Sequence changes in a minibinder against a bacterial hydrolase

The target is 2-hydroxy-6-ketonona-2,4-dienedioic acid hydrolase from Enterobacteriaceae.

Target sequence: MSYQPQTEAATSRFLNVEEAGKTLRIHFNDCGQGDETVVLLHGSGPGATGWANFSRNIDPLVEAGYRVILLDCPGWGKSDSIVNSGSRSDLNARILKSVVDQLDIAKIHLLGNSMGGHSSVRCTGNSGHYHLFFF

Starting binder sequence: MRVDIMYISRSKEVSPIAEKILEILREVAGGRSFNDLTEEDLKRVVEKLKKIPNVSVRVMRRNGQLIIRIEYYDENGDEVLFIIIADDDN

Folding the sequences together gives this model.
Amino acid sequence: MSYQPQTEAATSRFLNVEEAGKTLRIHFNDCGQGDETVVLLHGSGPGATGWANFSRNIDPLVEAGYRVILLDCPGWGKSDSIVNSGSRSDLNARILKSVVDQLDIAKIHLLGNSMGGHSSVRCTGNSGHYHLFFF
Amino acid sequence: MRVDIMYISRSKEVSPIAEKILEILREVAGGRSFNDLTEEDLKRVVEKLKKIPNVSVRVMRRNGQLIIRIEYYDENGDEVLFIIIADDDN
């Protein structure tokens, strides 16, 4: 049976996330149905979204048996914005944690934007975590 | 070609086999960026990868991408997935 490519429209999802006393509508793309999940986090550039940054990476991972989640961080893509007086990275981590908890995902591999040379992305929490290297 | 590399492992450290794969890529690149590799260069990479013992190498084409999927078990017996994705630059 031939693999069928994932599409942006078919994988588009929303969840409500509570942050700083506000309810944020958070967008993500949820691709594939594997028992192990890879989460891809886009960079901060203009027009960045999970799909725009990582659409090339989706099908190889899904075909390998992974579920792939592309998060639009708050303030990007189709996700709500919030005024944030603290660290952007900490905000993004809290939002991601809420999303994966609501999806009942116990373990994730986390990948951020690539940087020159070797890069690693780590996620910690009550769930297990894995290392995903982007070279 | 535009080249991305993904490596998924349960280990905090890069496995010796993953280091060998990267060494093969660097050898074929000969000081060039991985994004300067041609399809012929990547065929040479695949030929060298197939000589690594106990490593599964699959080459696929999907959506205009050349995909080299490399799977093996690390020293702890955990499955590792190493994927090279290459698209035309143009």

All structures and binding effects described here are computed predictions, not measurements.

Round 1. Problem: Is S9K+V14L+I83V a predicted upgrade over the baseline, the starting binder? Solution: No, it's a downgrade. The binder gains a positive charge in strand 1, a larger hydrophobic side chain in a loop and a smaller one in strand 4. Neither version docks convincingly, so contacts cannot explain the loss.

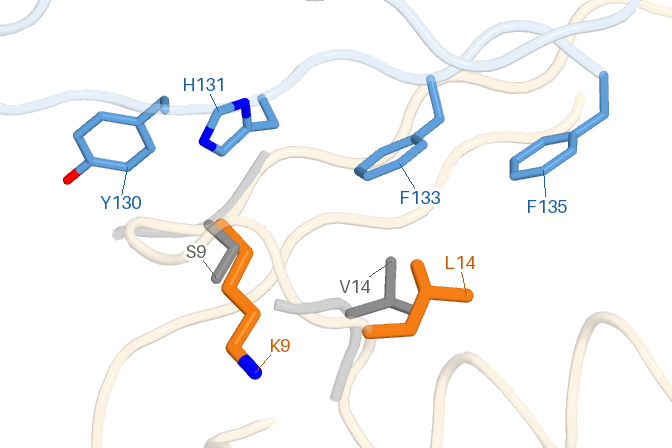
S9K and V14L with target Tyr130, His131, Phe133 and Phe135; in close-ups, old side chains are gray, new ones orange and target residues blue. The close-ups each come from a single predicted structure, whose polar contacts are dashed; the text follows the consensus of the predictions, so the two can differ.

Round 2. Problem: Is R10P+R69Q expected to make the binder stickier to the target? Solution: No, less sticky. The binder gives up positive charges in a loop and in strand 3, and proline restricts the loop's backbone. Its placement stays uncertain, leaving the cause open.

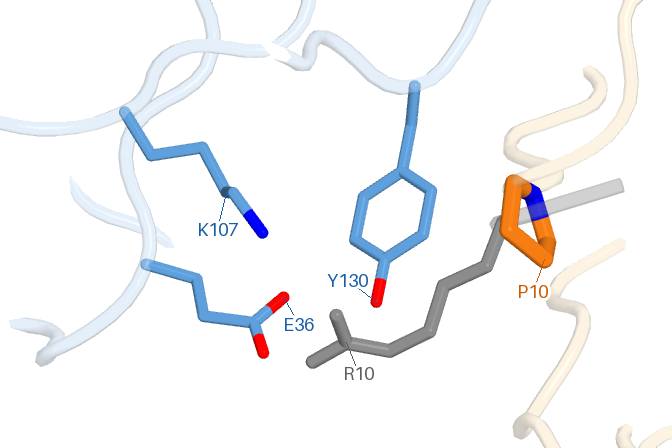
R10P with target Glu36, Lys107 and Tyr130.

Round 3. Problem: With R2E+R10L, is predicted binding tightened or loosened? Solution: Loosened, by the look of it. A charge in the binder's first strand is reversed, and its loop arginine becomes hydrophobic. There are no trustworthy contacts to compare.

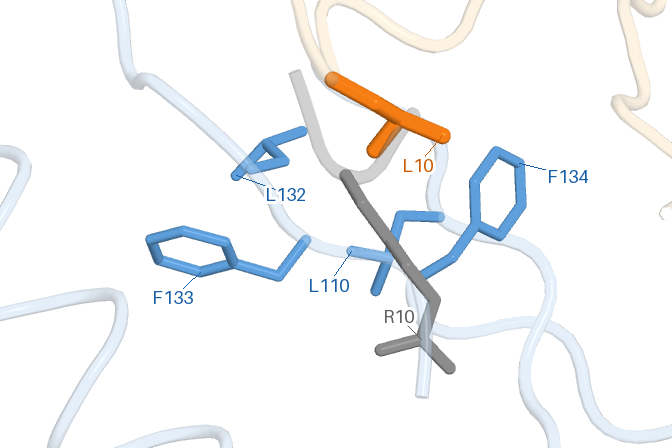
R10L with target Leu110, Leu132, Phe133 and Phe134, the old binder overlaid on the new pose.

Round 4. Problem: Is Y7F+S9K+I85H an upgrade for modelled binding? Solution: No, it's a downgrade. The binder's strand 1 loses a tyrosine hydroxyl and trades serine for lysine, while strand 4 takes a polar ring in place of isoleucine. How either version meets the target is unresolved.

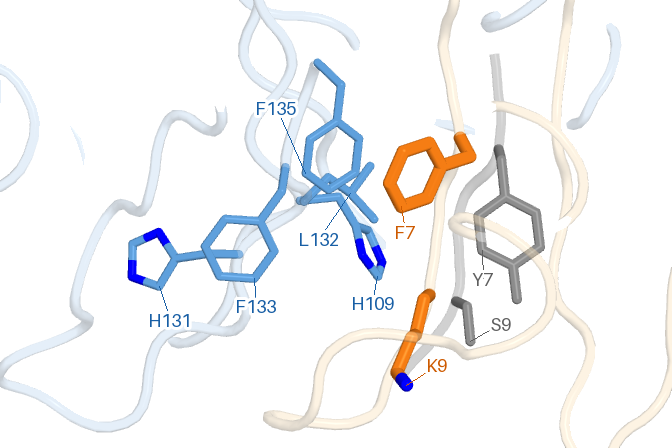
Y7F and S9K with target His109, His131, Leu132, Phe133 and Phe135.

Round 5. Problem: Does I5Q+I8Q make the binder stickier in the prediction? Solution: No, less sticky. Isoleucine suits β-strands and burial better than glutamine does, so these changes may weaken the binder's first strand or remove useful hydrophobic surface. Without a reliable complex, that is only a guess.

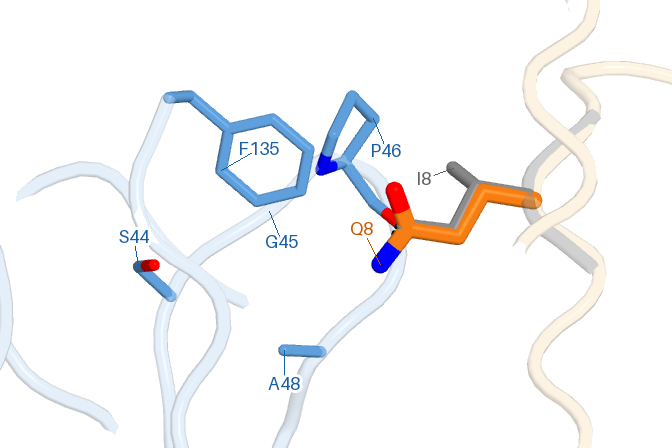
I8Q with target Ser44, Gly45, Pro46, Ala48 and Phe135, the old binder overlaid on the new pose.

Round 6. Problem: With D4M+I85N, is computed binding tightened or loosened? Solution: Loosened, it appears. Binder strand 1 swaps an acid for a hydrophobic side chain, and strand 4 swaps a hydrophobic side chain for an amide. The docking remains too doubtful to say which matters.

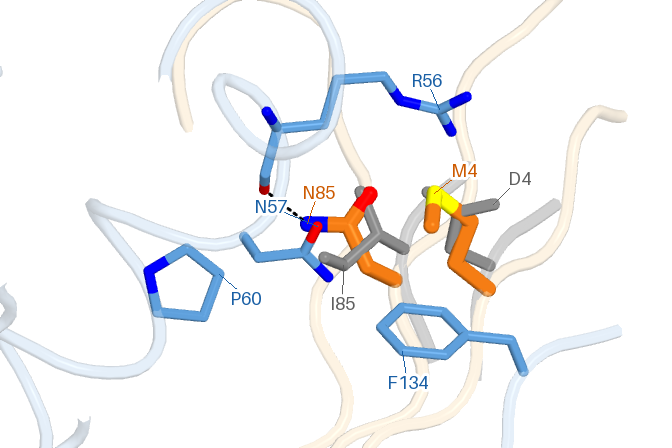
D4M and I85N with target Arg56, Asn57, Pro60 and Phe134.

Round 7. Problem: Is D4N+R10P a predicted upgrade over the baseline? Solution: No, it's a downgrade. The binder loses a negative charge in strand 1 and a positive one in the following loop, and no dependable binding arrangement emerges to explain the result.

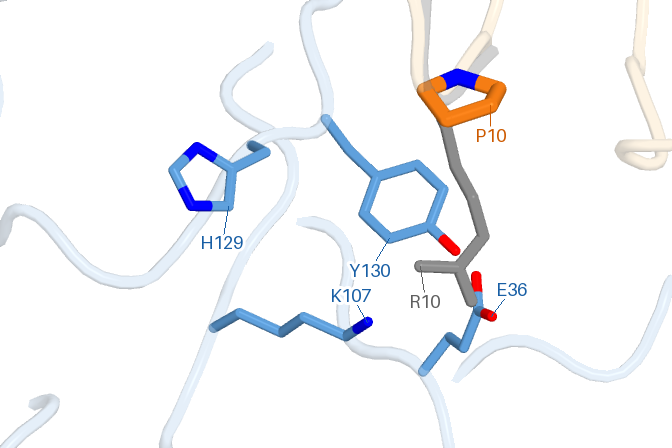
R10P with target Glu36, Lys107, His129 and Tyr130.

Round 8. Problem: Is M60Y+E79R expected to make the binder stickier? Solution: Yes, much stickier. Where placement was uncertain, there is now a defined interface. Binder Tyr60, in strand 2, lies against target Glu63 and hydrogen-bonds to it. Binder Arg79, in strand 4, hydrogen-bonds to the backbone of target Ala64. Both new side chains can donate hydrogen bonds, as methionine and glutamate normally cannot, which plausibly suits the oxygen atoms on this target helix. Their individual shares are unknown. This design becomes the baseline.

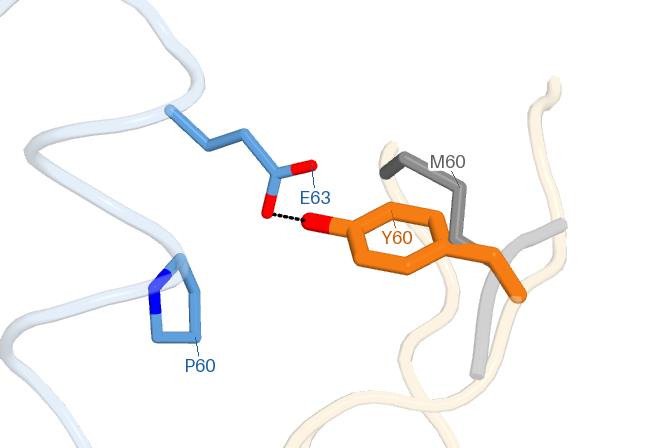
M60Y with target Pro60 and Glu63.

Round 9. Problem: With R10D+Q65K, is predicted binding tightened or loosened? Solution: Seemingly neither. In the binder's loop, Arg10 forms a salt bridge with target Glu36 but sits near the like charge of target Lys107. Asp10 pairs with Lys107 instead, so this mixed patch seems to offer a partner to either charge. Binder position 65, in strand 3, rests against target Arg56 as glutamine or lysine. Binder Phe34 also picks up target Phe135, but the baseline stands.

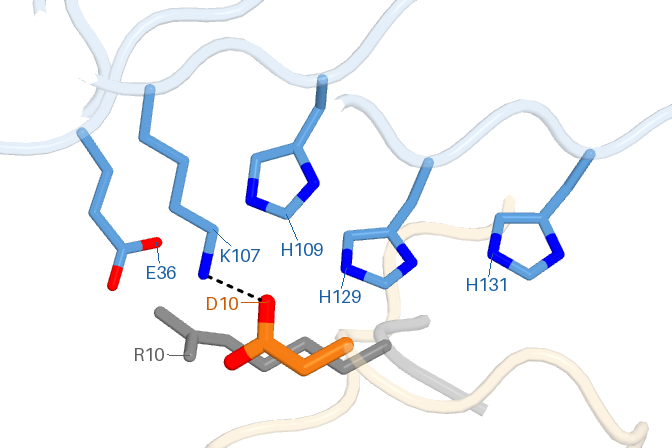
R10D with target Glu36, Lys107, His109, His129 and His131.

Round 10. Problem: Is L22E+I67V an upgrade for computed binding? Solution: Yes, it's an upgrade. Both positions keep their partners: binder residue 22, in helix 1, meets target Phe135, and binder residue 67, in strand 3, meets target Pro60. Elsewhere, binder Gln65 gains a hydrogen bond to the backbone of target Arg56, and binder Ile83 reaches target Leu61. The smaller valine may let the sheet settle closer, though its effect is not isolated. Both changes enter the baseline.

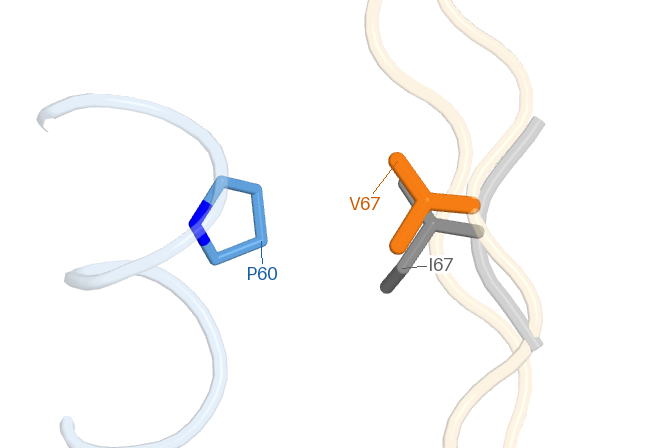
I67V with target Pro60.

Round 11. Problem: Does M6D+E22M make the binder stickier in the prediction? Solution: No, far less sticky. The binder no longer finds a credible place on the target. Its Met6, in strand 1, nestles among target Asn57, Leu61 and Leu111 in the baseline, a largely hydrophobic site where a short, charged aspartate would be costly to bury. That makes M6D the likelier culprit, although the change to binder Glu22, beside target Phe135, may contribute.

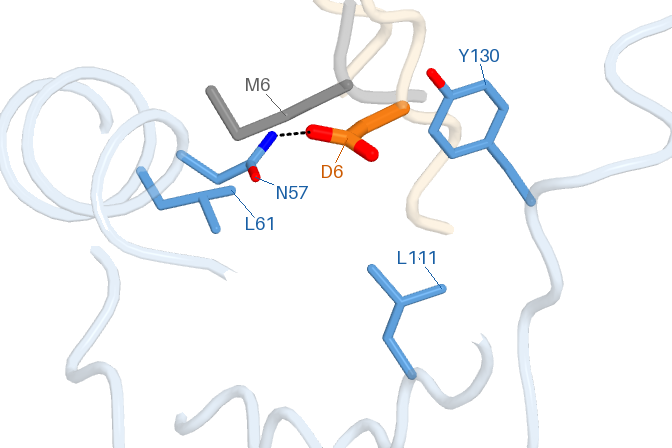
M6D with target Asn57, Leu61, Leu111 and Tyr130.

Round 12. Problem: With Y7R+E22K+R79K, is modelled binding tightened or loosened? Solution: Seemingly neither. Binder Tyr7, in strand 1, leans on target Phe133, whereas Arg7 only grazes it and target Leu132 and Phe135. Binder Lys22 keeps the Phe135 contact despite the reversed charge. Binder Lys79 loses arginine's hydrogen bonds to target Tyr66 and the Ala64 backbone, along with its packing against Tyr66. The binder shifts and its Ile8 reaches target Leu61, perhaps offsetting those losses. The baseline is kept.

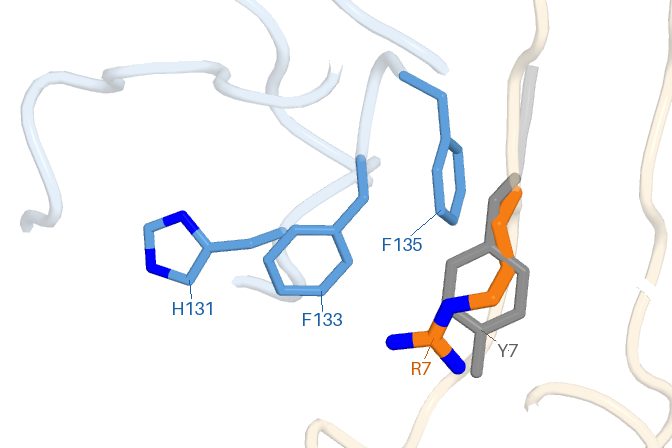
Y7R with target His131, Phe133 and Phe135.

Round 13. Problem: Is I8T+V67I a predicted upgrade over the baseline? Solution: No, it's a large downgrade. Binder Thr8, in strand 1, keeps isoleucine's contacts with target Tyr66 and His109 and even adds a hydrogen bond to Tyr66. However, the binder moves, and its Ile67 only brushes target Pro60, which valine sits against. The new bond may be poor compensation for lost hydrophobic bulk. Isoleucine at 67 does contact Pro60 before round 10, so a simple clash is an unlikely full explanation.

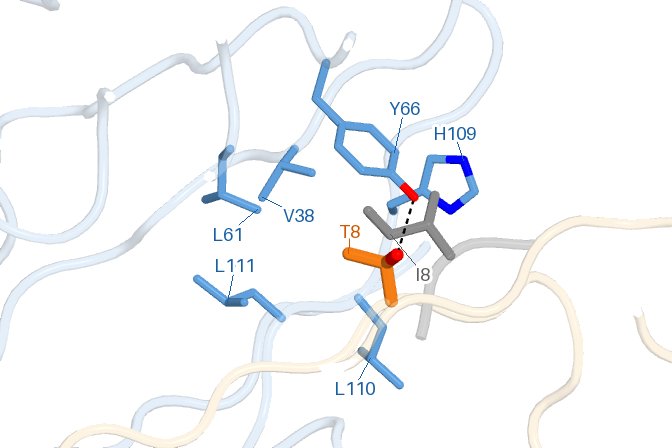
I8T with target Val38, Leu61, Tyr66, His109, Leu110 and Leu111.

Round 14. Problem: Is R10P+E22L expected to make the binder stickier? Solution: No, less sticky. Binder Pro10 cannot keep arginine's salt bridge and packing with target Glu36, and merely skims target His129, Tyr130 and His131. Binder Leu22 still meets target Phe135. As the binder repositions, its Arg69 gains a hydrogen bond to the backbone of target Glu63, but its Ile83 leaves target Leu61. The lost charge pair and hydrophobic contact may outweigh that gain. The baseline stays.

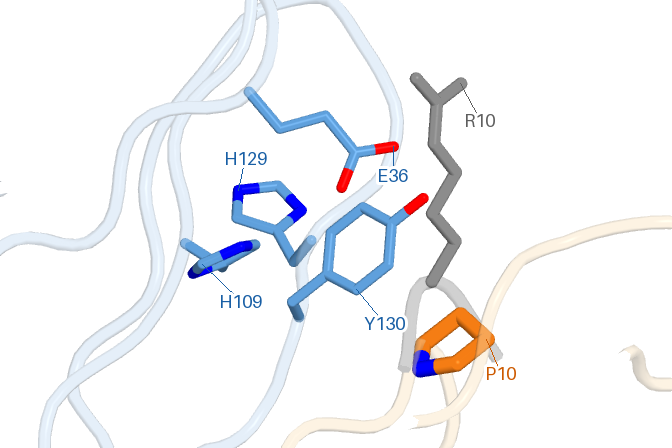
R10P with target Glu36, His109, His129 and Tyr130.

Round 15. Problem: With K12H+V14L+L81V, is predicted binding tightened or loosened? Solution: Tightened, by the look of it. Binder loop residues 12 and 14 give up faint contacts with target Arg122 and Phe133, respectively, and make no lasting new ones. In strand 4, binder Val81 lies against target Tyr66, as leucine does. The binder shifts, bringing its Ile8 onto target Leu61 and its Arg69 into a hydrogen bond with the backbone of target Glu63. Better overall seating may explain the gain, since each contact also appears separately in a round that brings no improvement. All three changes join the baseline.

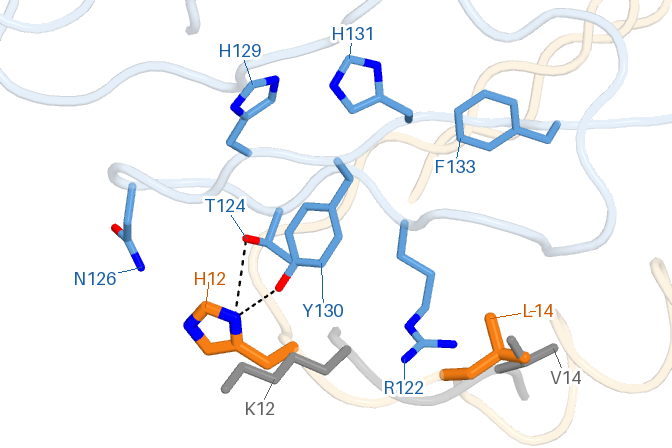
K12H and V14L with target Arg122, Thr124, Asn126, His129, Tyr130, His131 and Phe133.

Round 16. Problem: Is V3Y+Y7S an upgrade for modelled binding? Solution: No, it's a downgrade. In strand 1, binder Tyr3 reaches target Phe135, where valine only grazes target Arg56. Binder Ser7 meets target His131, where tyrosine has no persistent partner. Binder Phe34 also gains target Phe135, and binder Asn63 hydrogen-bonds to target Asp59. These added contacts do not explain the decline; a cost to the binder's own fold is possible.

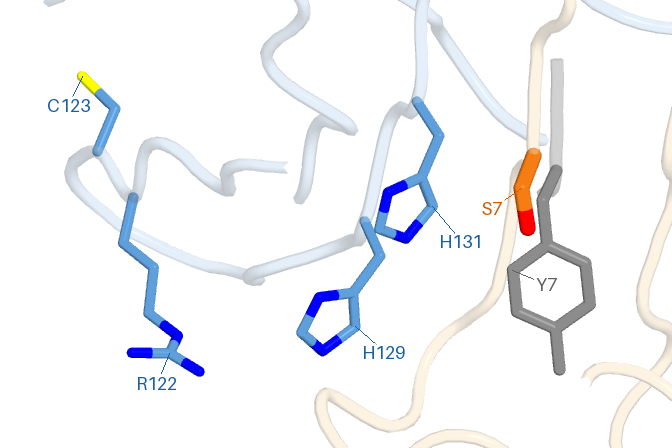
Y7S with target Arg122, Cys123, His129 and His131.

The best design overall comes from round 15 and carries K12H+V14L+L22E+M60Y+I67V+E79R+L81V. It is predicted to bind far better than the start, with a confidently modelled interface.

Final binder sequence: MRVDIMYISRSHELSPIAEKIEEILREVAGGRSFNDLTEEDLKRVVEKLKKIPNVSVRVYRRNGQLVIRIEYYDENGDRVVFIIIADDDN

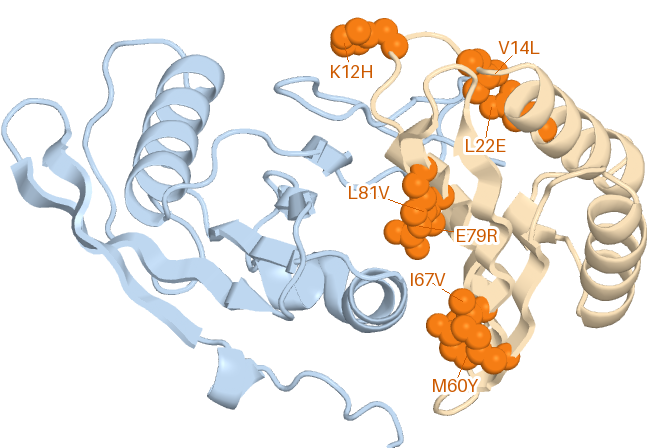
The final complex, with the target pale blue, the binder pale orange and side chains that differ from the start as orange spheres.

For this target, the predictions favor a β-sheet laid against the helical stretch from Arg56 to Ala64, with a hydrophobic center. Binder Met6 fits among target Asn57, Leu61 and Leu111, and binder Ile8 among target Val38, Leu61, Tyr66 and His109. Binder Val67, Ile83 and Ile85 cover target Pro60, with Ile83 also reaching Leu61. Binder Val81 meets target Tyr66, while binder Ile5 and Phe34 meet target Phe134.

Around that center, the predictions favor complementary polar groups. Binder Asp4 and Asp87 form salt bridges with target Arg56, whose backbone hydrogen-bonds to binder Arg2 and Gln65. Target Glu63 takes a hydrogen bond from binder Tyr60 and a salt bridge from binder Arg62. Binder Arg69 and Arg79 bond to the backbone of target Glu63 and Ala64, respectively, although a design with Lys79 fares about as well. Binder position 10 appears to accept either charge, and position 22 looks tolerant.

The changes to avoid are charged or polar replacements at binder positions 6 and 8, which accompany the largest predicted losses, and proline at 10, which appears only in designs that fare worse. Because every round combines changes, these preferences are inferences, and extra contacts alone do not guarantee better predicted binding.